# Substitutions in a minibinder against DNA primase

The target is DNA primase from Bacillota.

Target sequence: MGLFDDVKQNVTVRQAAEMYGLKPNRSGLIRCIFHNDKSPSMKVDRRYYCFGCGCTGDAIDFTAQLFGLGLRDAAMKLADDFGINYSARGRDSLESRRNILVRKPEPTPEEQWEKEYMRCLKAYLDYRIMLLEWKEKYRPKTRTEEWNDRFTTALRELVIVNYYLDTLLFGEPADKETIVREKREEIENIERKCKRYFNERGKRFDKENDSYGEPGGLSGNQRNPEYDGKRDSQKFNGELCDRIKKRSAVSR

Starting binder sequence: MTLKELFRYLRSVKNELMRTIGLQLFRFYLDKIGKSPENVTDEEVEAFKKYFEDFRKKVPFRSN

Structure prediction before any mutation:
């Protein structure tokens, strides 16, 4: 897909308005930029709609009007300002290309949440796989055999991990946020344990010349340090901690 | 839908992260409902696909 589709999919009119200094009021309205509006009458969300003049459009249309640009130049401005990569087919002046500093914009709170949520979910899914493999590999073969620590850990931890995964997948949004925030340090430990285990398993595969499914999670964790636990969502800590402590009562 | 059709669907998911975890999520789902690949019904497979499609929509930044 080209420039226009990429920008339309990634930038809402509300985002563009806020980026360019047009702050919506409590009702999500700004003064219309398409007619001489005396009071806020343009609703901005994914698209705009003006209750005064009836104009409507996407973020590209909005930006084109706001800056007096053609649609392509407006789409390019949005792509540059929001750090959207696209197949550049527009104005390819050597000077413009040498002077372009493409910076990824800081993630929105929603983008940061998705990143943290997916990291947490992936970590517990990988951990569950490791624990299931430990449960089978280290299962005692006789009644009198002393139980391996990995086997006992798997029995205990699978109960906890299954509970967290059930909440992350099927729970209420507030309960998901609580787990993601409160388990940040545990996630780092889990990621390291899984990385070590799956790397060890991969090396034995190479020696035995035998193929089993391999986890992609360990490689992903190592390649994406910007997704690690440097999340600062602590402002909700007090409320979310209280909700977690009351979690058994909430299930009622 | 059949289990074979679900696996074809999961492998066709374009987002790399979602494609990678799709099978893990299905395994968790099977355990939660007390089923295995050998005895899961087509209705249960369809229910998972419906859940996974909603999951992809409800993850922030997947709307639109």
């Amino acid at each position: 897909m080209g420039l226009f589709d990429d920008v339309k999919q990634n930038v809402t009119v509300r985002q563009a308005a806020e980026m360019y200094g047009l702050k919506p009021n409590r009702s999500g309205l700004i003064r219309c930029i398409f007619h001489n509006d005396k009071s806020p009458s343009m609703k901005v969300d994914r698209r705009y709609y003006c209750f005064g003049c009836g104009c409507t459009g996407d973020a590209i249309d909005f930006t084109a009007q706001l800056f007096g640009l053609g649609l392509r130049d407006a789409a390019m401005k949005l792509a540059d300002d929001f750090g959207i990569n696209y197949s550049a087919r527009g104005r390819d002046s050597l000077e413009s290309r040498r002077n372009i500093l493409v910076r990824k914009p800081e993630p929105t709170p929603e983008e940061q949440w998705e990143k943290e949520y997916m990291r947490c979910l992936k970590a517990y899914l990988d951990y569950r796989i490791m624990l299931l493999e430990w449960k089978e590999k280290y299962r005692p073969k006789t009644r009198t055999e002393e139980w391996n620590d990995r086997f006992t850990t798997a029995l205990r931890e699978l109960v906890i991990v299954n509970y967290y995964l059930d909440t992350l997948l099927f729970g209420e949004p507030a309960d998901k946020e609580t787990i993601v925030r409160e388990k940040r340090e545990e996630i780092e430990n889990i990621e390291r344990k899984c990385k070590r285990y799956f790397n060890e398993r991969g090396k034995r595969f190479d020696k035995e010349n035998d193929s089993y499914g391999e986890p992609g999670g360990l490689s992903g964790n190592q390649r994406n340090p910007e997704y690690d636990g440097k999340r600062d969502s602590q402002k909700f800590n007090g409320e979310l901690c209280d909700r977690i402590k009351k979690r058994s009562a909430v299930s009622r | 839908m059949t289990l074979k059709e679900l696996f074809r669907y999961l492998r066709s998911v374009k987002n790399e992260l979602m494609r990678t975890i799709g099978l893990q999520l299905f395994r968790f789902y099977l355990d939660k409902i007390g089923k295995s690949p050998e005895n899961v019904t087509d209705e249960e497979v369809e229910a998972f696909k419906k859940y996974f499609e909603d999951f992809r929509k409800k993850v922030p930044f997947r709307s639109n």

None of these binders has been made or assayed, so every structure and outcome is computed rather than measured.

1. Q: The starting binder takes F to I at position 28, F to S at 55 and P to K at 60. F28, in helix 2, rests against target R128, N162, L165, D166 and L169; F55 meets target Y117 and L121; P60 meets target E114. Is this candidate predicted to be affinity-enhancing, affinity-reducing or neutral?

A: Strongly affinity-reducing in the prediction, so the start remains the best design so far. The candidate cannot be placed reliably on the target. Losing two aromatic rings probably removes important packing, but no single substitution can be blamed.

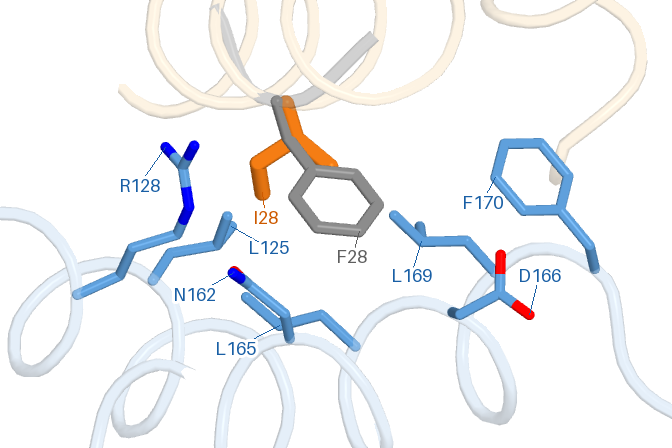
F to I at position 28, overlaid on the earlier pose near target R128, L165 and L169, with the old side chain gray, the new one orange and target residues blue. The close-ups each come from a single predicted structure, whose polar contacts are dashed; only those that persist from model to model count as bonds in the text.

2. Q: Binder D31, in helix 2, forms a salt bridge with target R128. Is D to T at position 31 predicted to give the better binder?

A: No, it is predicted comparable and is not kept. T31 hydrogen-bonds to R128, and the binder shifts to reach target Y212, G213 and E214. One polar contact may stand in for the other.

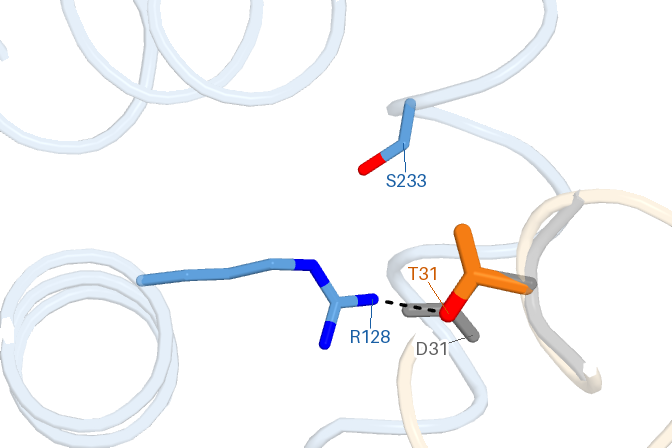
D to T at position 31, with target R128 and S233.

3. Q: Binder Y51, in helix 3, lies against target L169 and F170 and hydrogen-bonds to the L169 backbone. Does Y to W at position 51 make a stronger predicted binder?

A: Yes, it is modelled as stronger and is carried forward. In an adjusted pose, W51 retains both neighbours without the hydrogen bond. The larger ring likely covers this hydrophobic patch well enough to outweigh that loss.

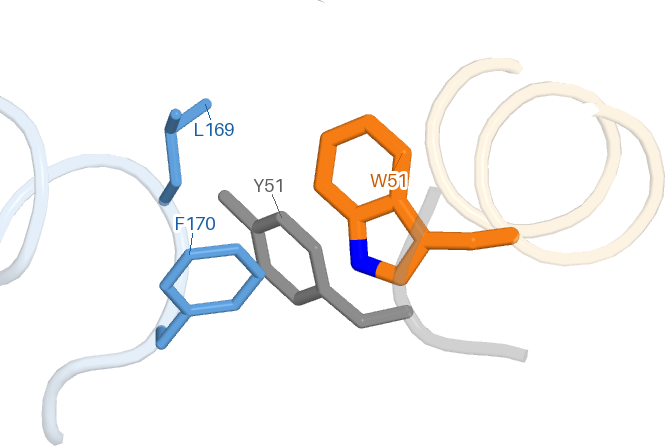
Y to W at position 51, with target L169 and F170.

4. Q: This candidate combines R to I at position 11, E to N at 16 and P to I at 37. None of the old residues holds a steady target contact. Does the combination hurt or help predicted binding?

A: Neither, and it is set aside. In a shifted pose, binder I37 meets target R243 and I244 and makes a backbone hydrogen bond to R247. Binder N16 grazes target K230, while I11 stays free. The added contacts bring no evident benefit.

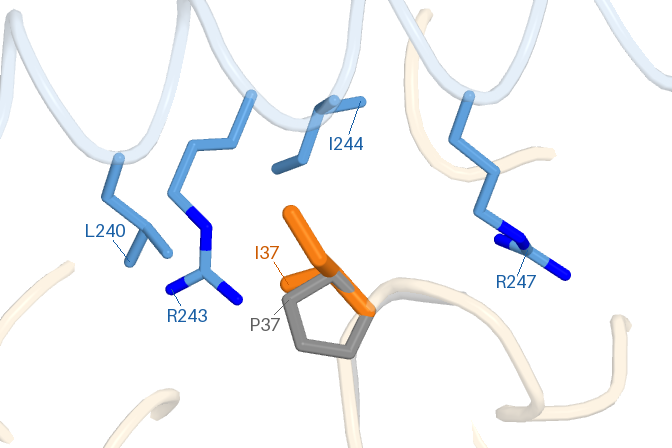
P to I at position 37, with target R243, I244 and R247.

5. Q: Binder R27, in helix 2, only brushes target R128, I129 and L132. Weaker or stronger: the binder with R to D at position 27?

A: Much stronger, by prediction, making it the best design so far. D27 forms salt bridges with target R128 and R247, contacts I244 and adds a backbone hydrogen bond to R247. The repositioned binder also reaches target F236, L240 and K245. Reversing the charge probably turns repulsion near these arginines into attraction.

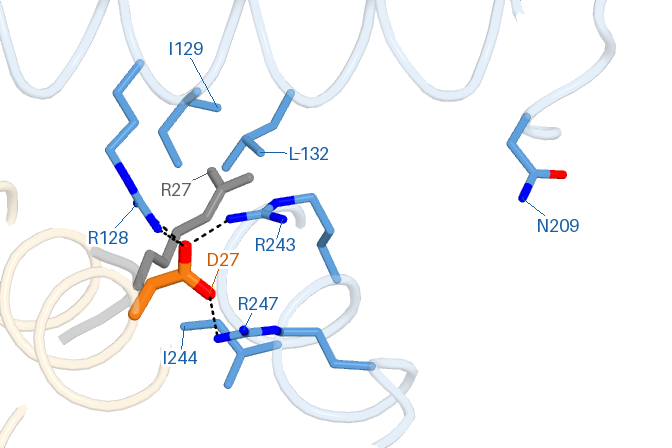
R to D at position 27, with target R128, I244 and R247.

6. Q: Binder E16, in helix 2, skims target G229, K230 and S233. True or false: relative to the best design so far, E to Y at position 16 would favor binding.

A: False; it is expected to disfavor binding and is dropped. The pose moves, and Y16 only grazes target S233. Losing a negative charge near target K230 may matter, though such faint contacts do not settle the cause.

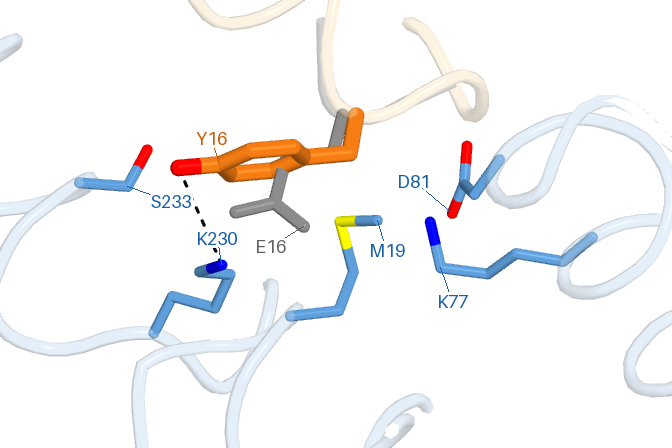
E to Y at position 16, with target K230 and S233.

7. Q: Binder Q24, in helix 2, hydrogen-bonds to target D126 and touches L125, F236 and L240. Is Q to F at position 24 best classed as affinity-enhancing, affinity-reducing or neutral?

A: It is computed to be sharply affinity-reducing, so Q24 stays. F24 lies against target L125, D126, I129 and F236. As the pose adjusts, binder F61 gains target E114 and binder T20 loses target F236. The likely cost is putting a nonpolar ring beside a carboxylate that has lost its hydrogen-bond partner.

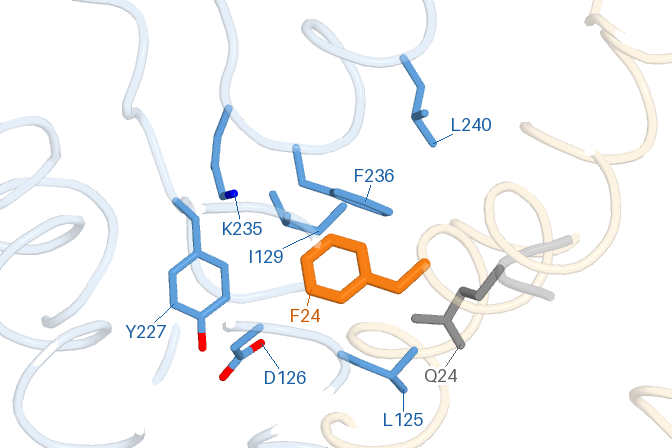
Q to F at position 24, with target L125, D126, I129 and F236.

8. Q: The binder's loops take S to T at position 36, V to H at 59 and R to F at 62. S36 touches target S248 and A249, hydrogen-bonding to the latter's backbone; V59 and R62 have no lasting contacts. Is this candidate predicted to be the better binder?

A: Yes, predicted better, and all three substitutions are kept. H59 hydrogen-bonds to target E114 and meets Y117 and M118, while F62 covers target E114, K115 and M118. The pose shifts, bringing binder F61 onto target E111 and E114. Binder T36 sits free, and some contacts with target F236 and R247 disappear. The new rings plausibly anchor the binder's tail, though the three effects cannot be separated.

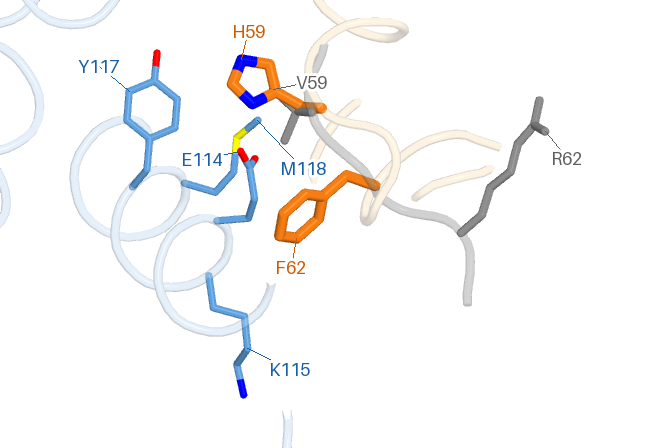
R to F at position 62 and V to H at 59, with target E114, K115, Y117 and M118.

9. Q: Binder F7, in helix 1, now has no consistent target contact. Does F to W at position 7 make a stronger binder?

A: No, it is predicted to bind about as well, and F7 stays. With a shift in pose, W7 reaches target C241 and I244, binder D27 regains its backbone hydrogen bond to target R247, and binder T36 meets target S248. Extra contact with this region seems to add little.

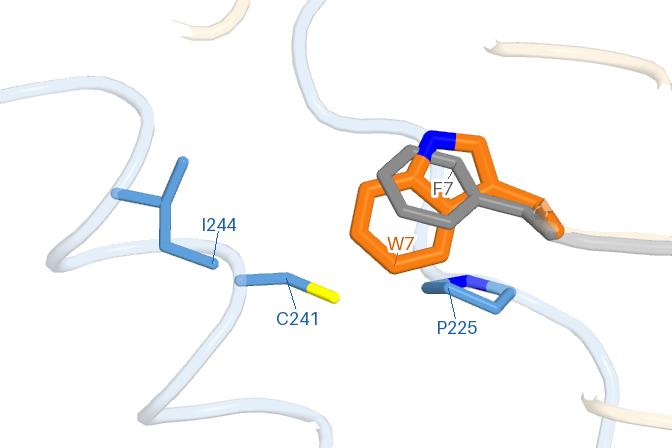
F to W at position 7, with target P225, C241 and I244.

10. Q: This candidate has Q to V at position 24, I to M at 33 and F to Q at 62. Q24 touches target L125 and hydrogen-bonds to D126, I33 has no stable partner, and F62 covers target E114, K115 and M118. Does the set hurt or help binding?

A: It hurts predicted binding greatly and is discarded. V24 meets target L125, I129 and L240 without the hydrogen bond, M33 stays free, and Q62 merely brushes target E114. The shifted pose adds contacts with target R247 and R252. Losses at binder positions 24 and 62 probably outweigh these, in unknown shares.

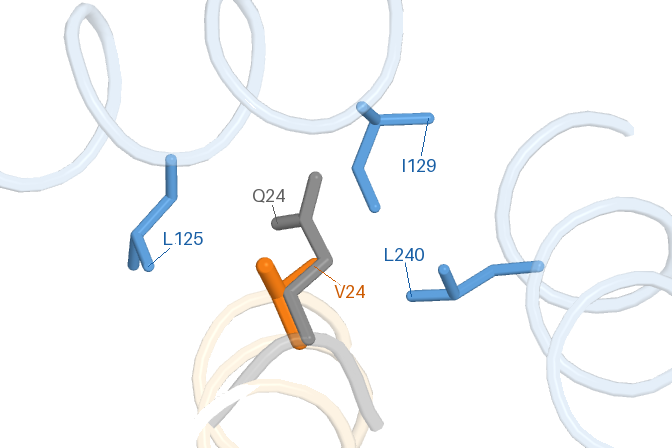
Q to V at position 24, with target L125, I129 and L240.

11. Q: Binder Q24 still sits against target L125 and hydrogen-bonds to D126. Weaker or stronger: the binder with Q to I at position 24 alone?

A: Weaker, as modelled, so it is not adopted. The binder takes a different pose, with I24 against target L125 and I129. F, V and I all lack the amide that pairs with target D126, suggesting that hydrophobic packing cannot replace it.

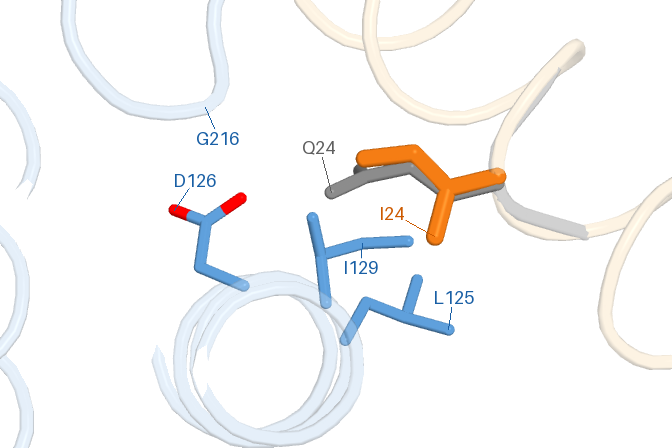
Q to I at position 24, with target L125, D126 and I129.

12. Q: Binder E43, in helix 3, makes no persistent target contact. True or false: relative to the best design so far, E to M at position 43 would favor binding.

A: False; predicted binding is essentially unaffected, and E43 stays. M43 also finds no partner, which likely explains the result, despite contacts gained elsewhere with target R247 and R252.

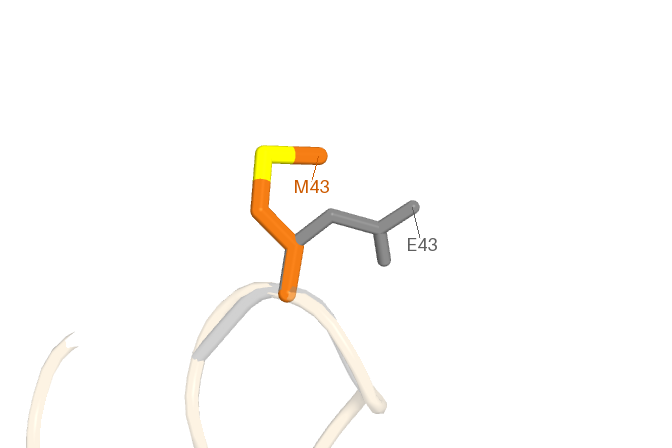
E to M at position 43, with no target residue near enough to draw.

13. Q: Binder F61, in the tail, rests on target E110, E111 and E114. Is F to I at position 61 affinity-enhancing, affinity-reducing or neutral?

A: Neutral in the prediction, so F61 is retained. The pose moves, and I61 keeps target E111 and E114 but loses E110. A smaller hydrophobic side chain apparently suffices here.

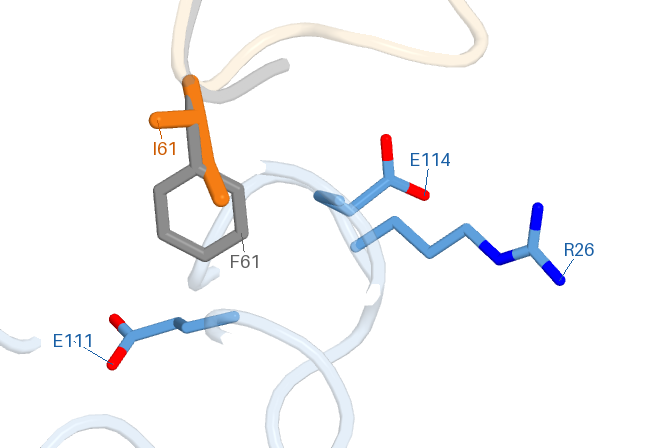
F to I at position 61, with target E111 and E114.

14. Q: Binder A47, in helix 3, has no regular contact with the target. Is A to E at position 47 predicted to give the better binder?

A: No, predicted comparable, and it is left out. E47 does not engage the target either, so its charge probably stays in solvent.

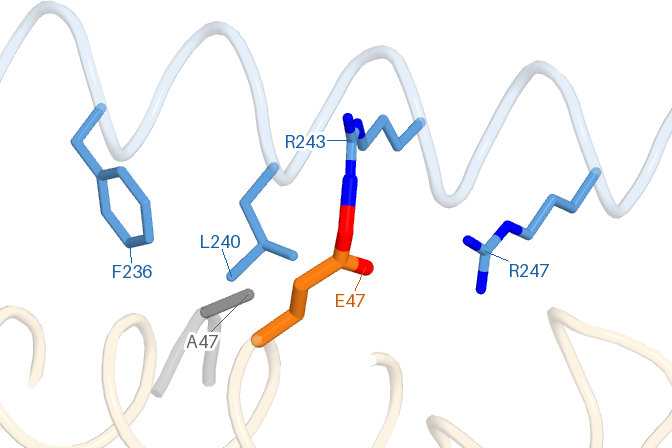
A to E at position 47, with target F236, L240, R243 and R247.

15. Q: Binder L23, in helix 2, has no settled target contact in the best design so far. Does L to V at position 23 make a stronger binder?

A: No, it is expected to bind about as well, and L23 remains. V23 touches target L240, but that contact is presumably too peripheral to matter.

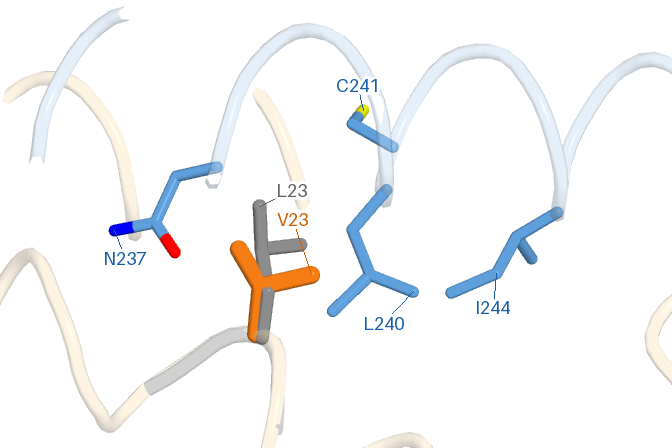
L to V at position 23, with target N237, L240, C241 and I244.

16. Q: Binder E43 still lacks a steady partner on the target. Does E to V at position 43 hurt or help predicted binding?

A: Neither, and it is not kept. V43 stays unengaged, although binder T36 picks up target S248. As with M, the side chain seems to lie outside the interface.

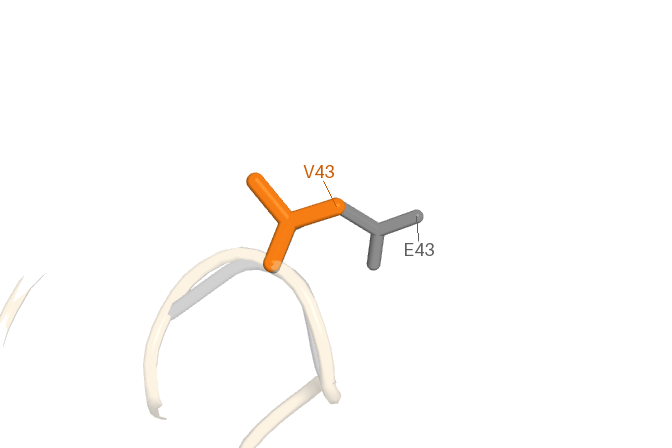
E to V at position 43, with no target residue within drawing range.

The best design overall is candidate 8, which is predicted to bind far better than the start and has a confidently modelled interface. It carries D27, T36, W51, H59 and F62.

Final binder sequence: MTLKELFRYLRSVKNELMRTIGLQLFDFYLDKIGKTPENVTDEEVEAFKKWFEDFRKKHPFFSN

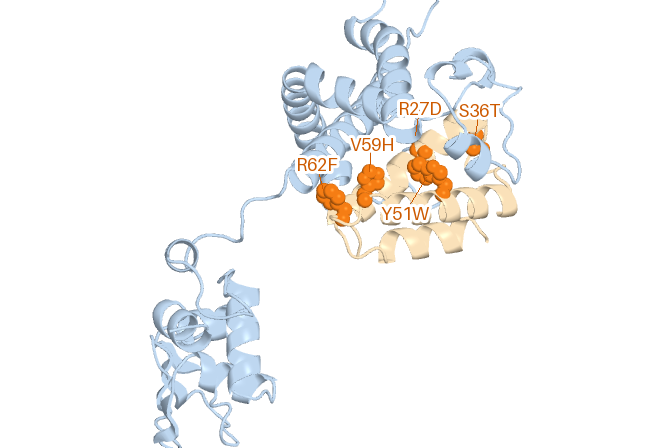
The final complex, with the target pale blue, the binder pale orange and side chains that differ from the start as orange spheres.

The predictions favor a hydrophobic binder face edged with matched polar groups. In helix 2, binder L17, M18, I21, L25 and F28 cover a helical target surface that includes M118, K122, L125, L165 and L169. Helix 3 adds F55 against target M118, L121 and L169, and W51, preferred over Y, against target L169 and F170.

Around that core, the models favor Q at binder position 24 to hydrogen-bond with target D126, and D rather than R at 27 to pair with target R128. Position 31 meets the same arginine with either D or T, while binder K32 pairs with target D166. In the tail, H59 and F62 place rings near target E114 and M118, a benefit seen only in combination with each other and T36, and position 61 accepts F or I.

The predictions argue against hydrophobic replacements at binder position 24, Y at 16, and stripping the rings from 28 and 55 while putting K at 60. They offer little reward for the substitutions tried at 7, 23, 43 and 47, even when these add contacts near the target's C-terminus.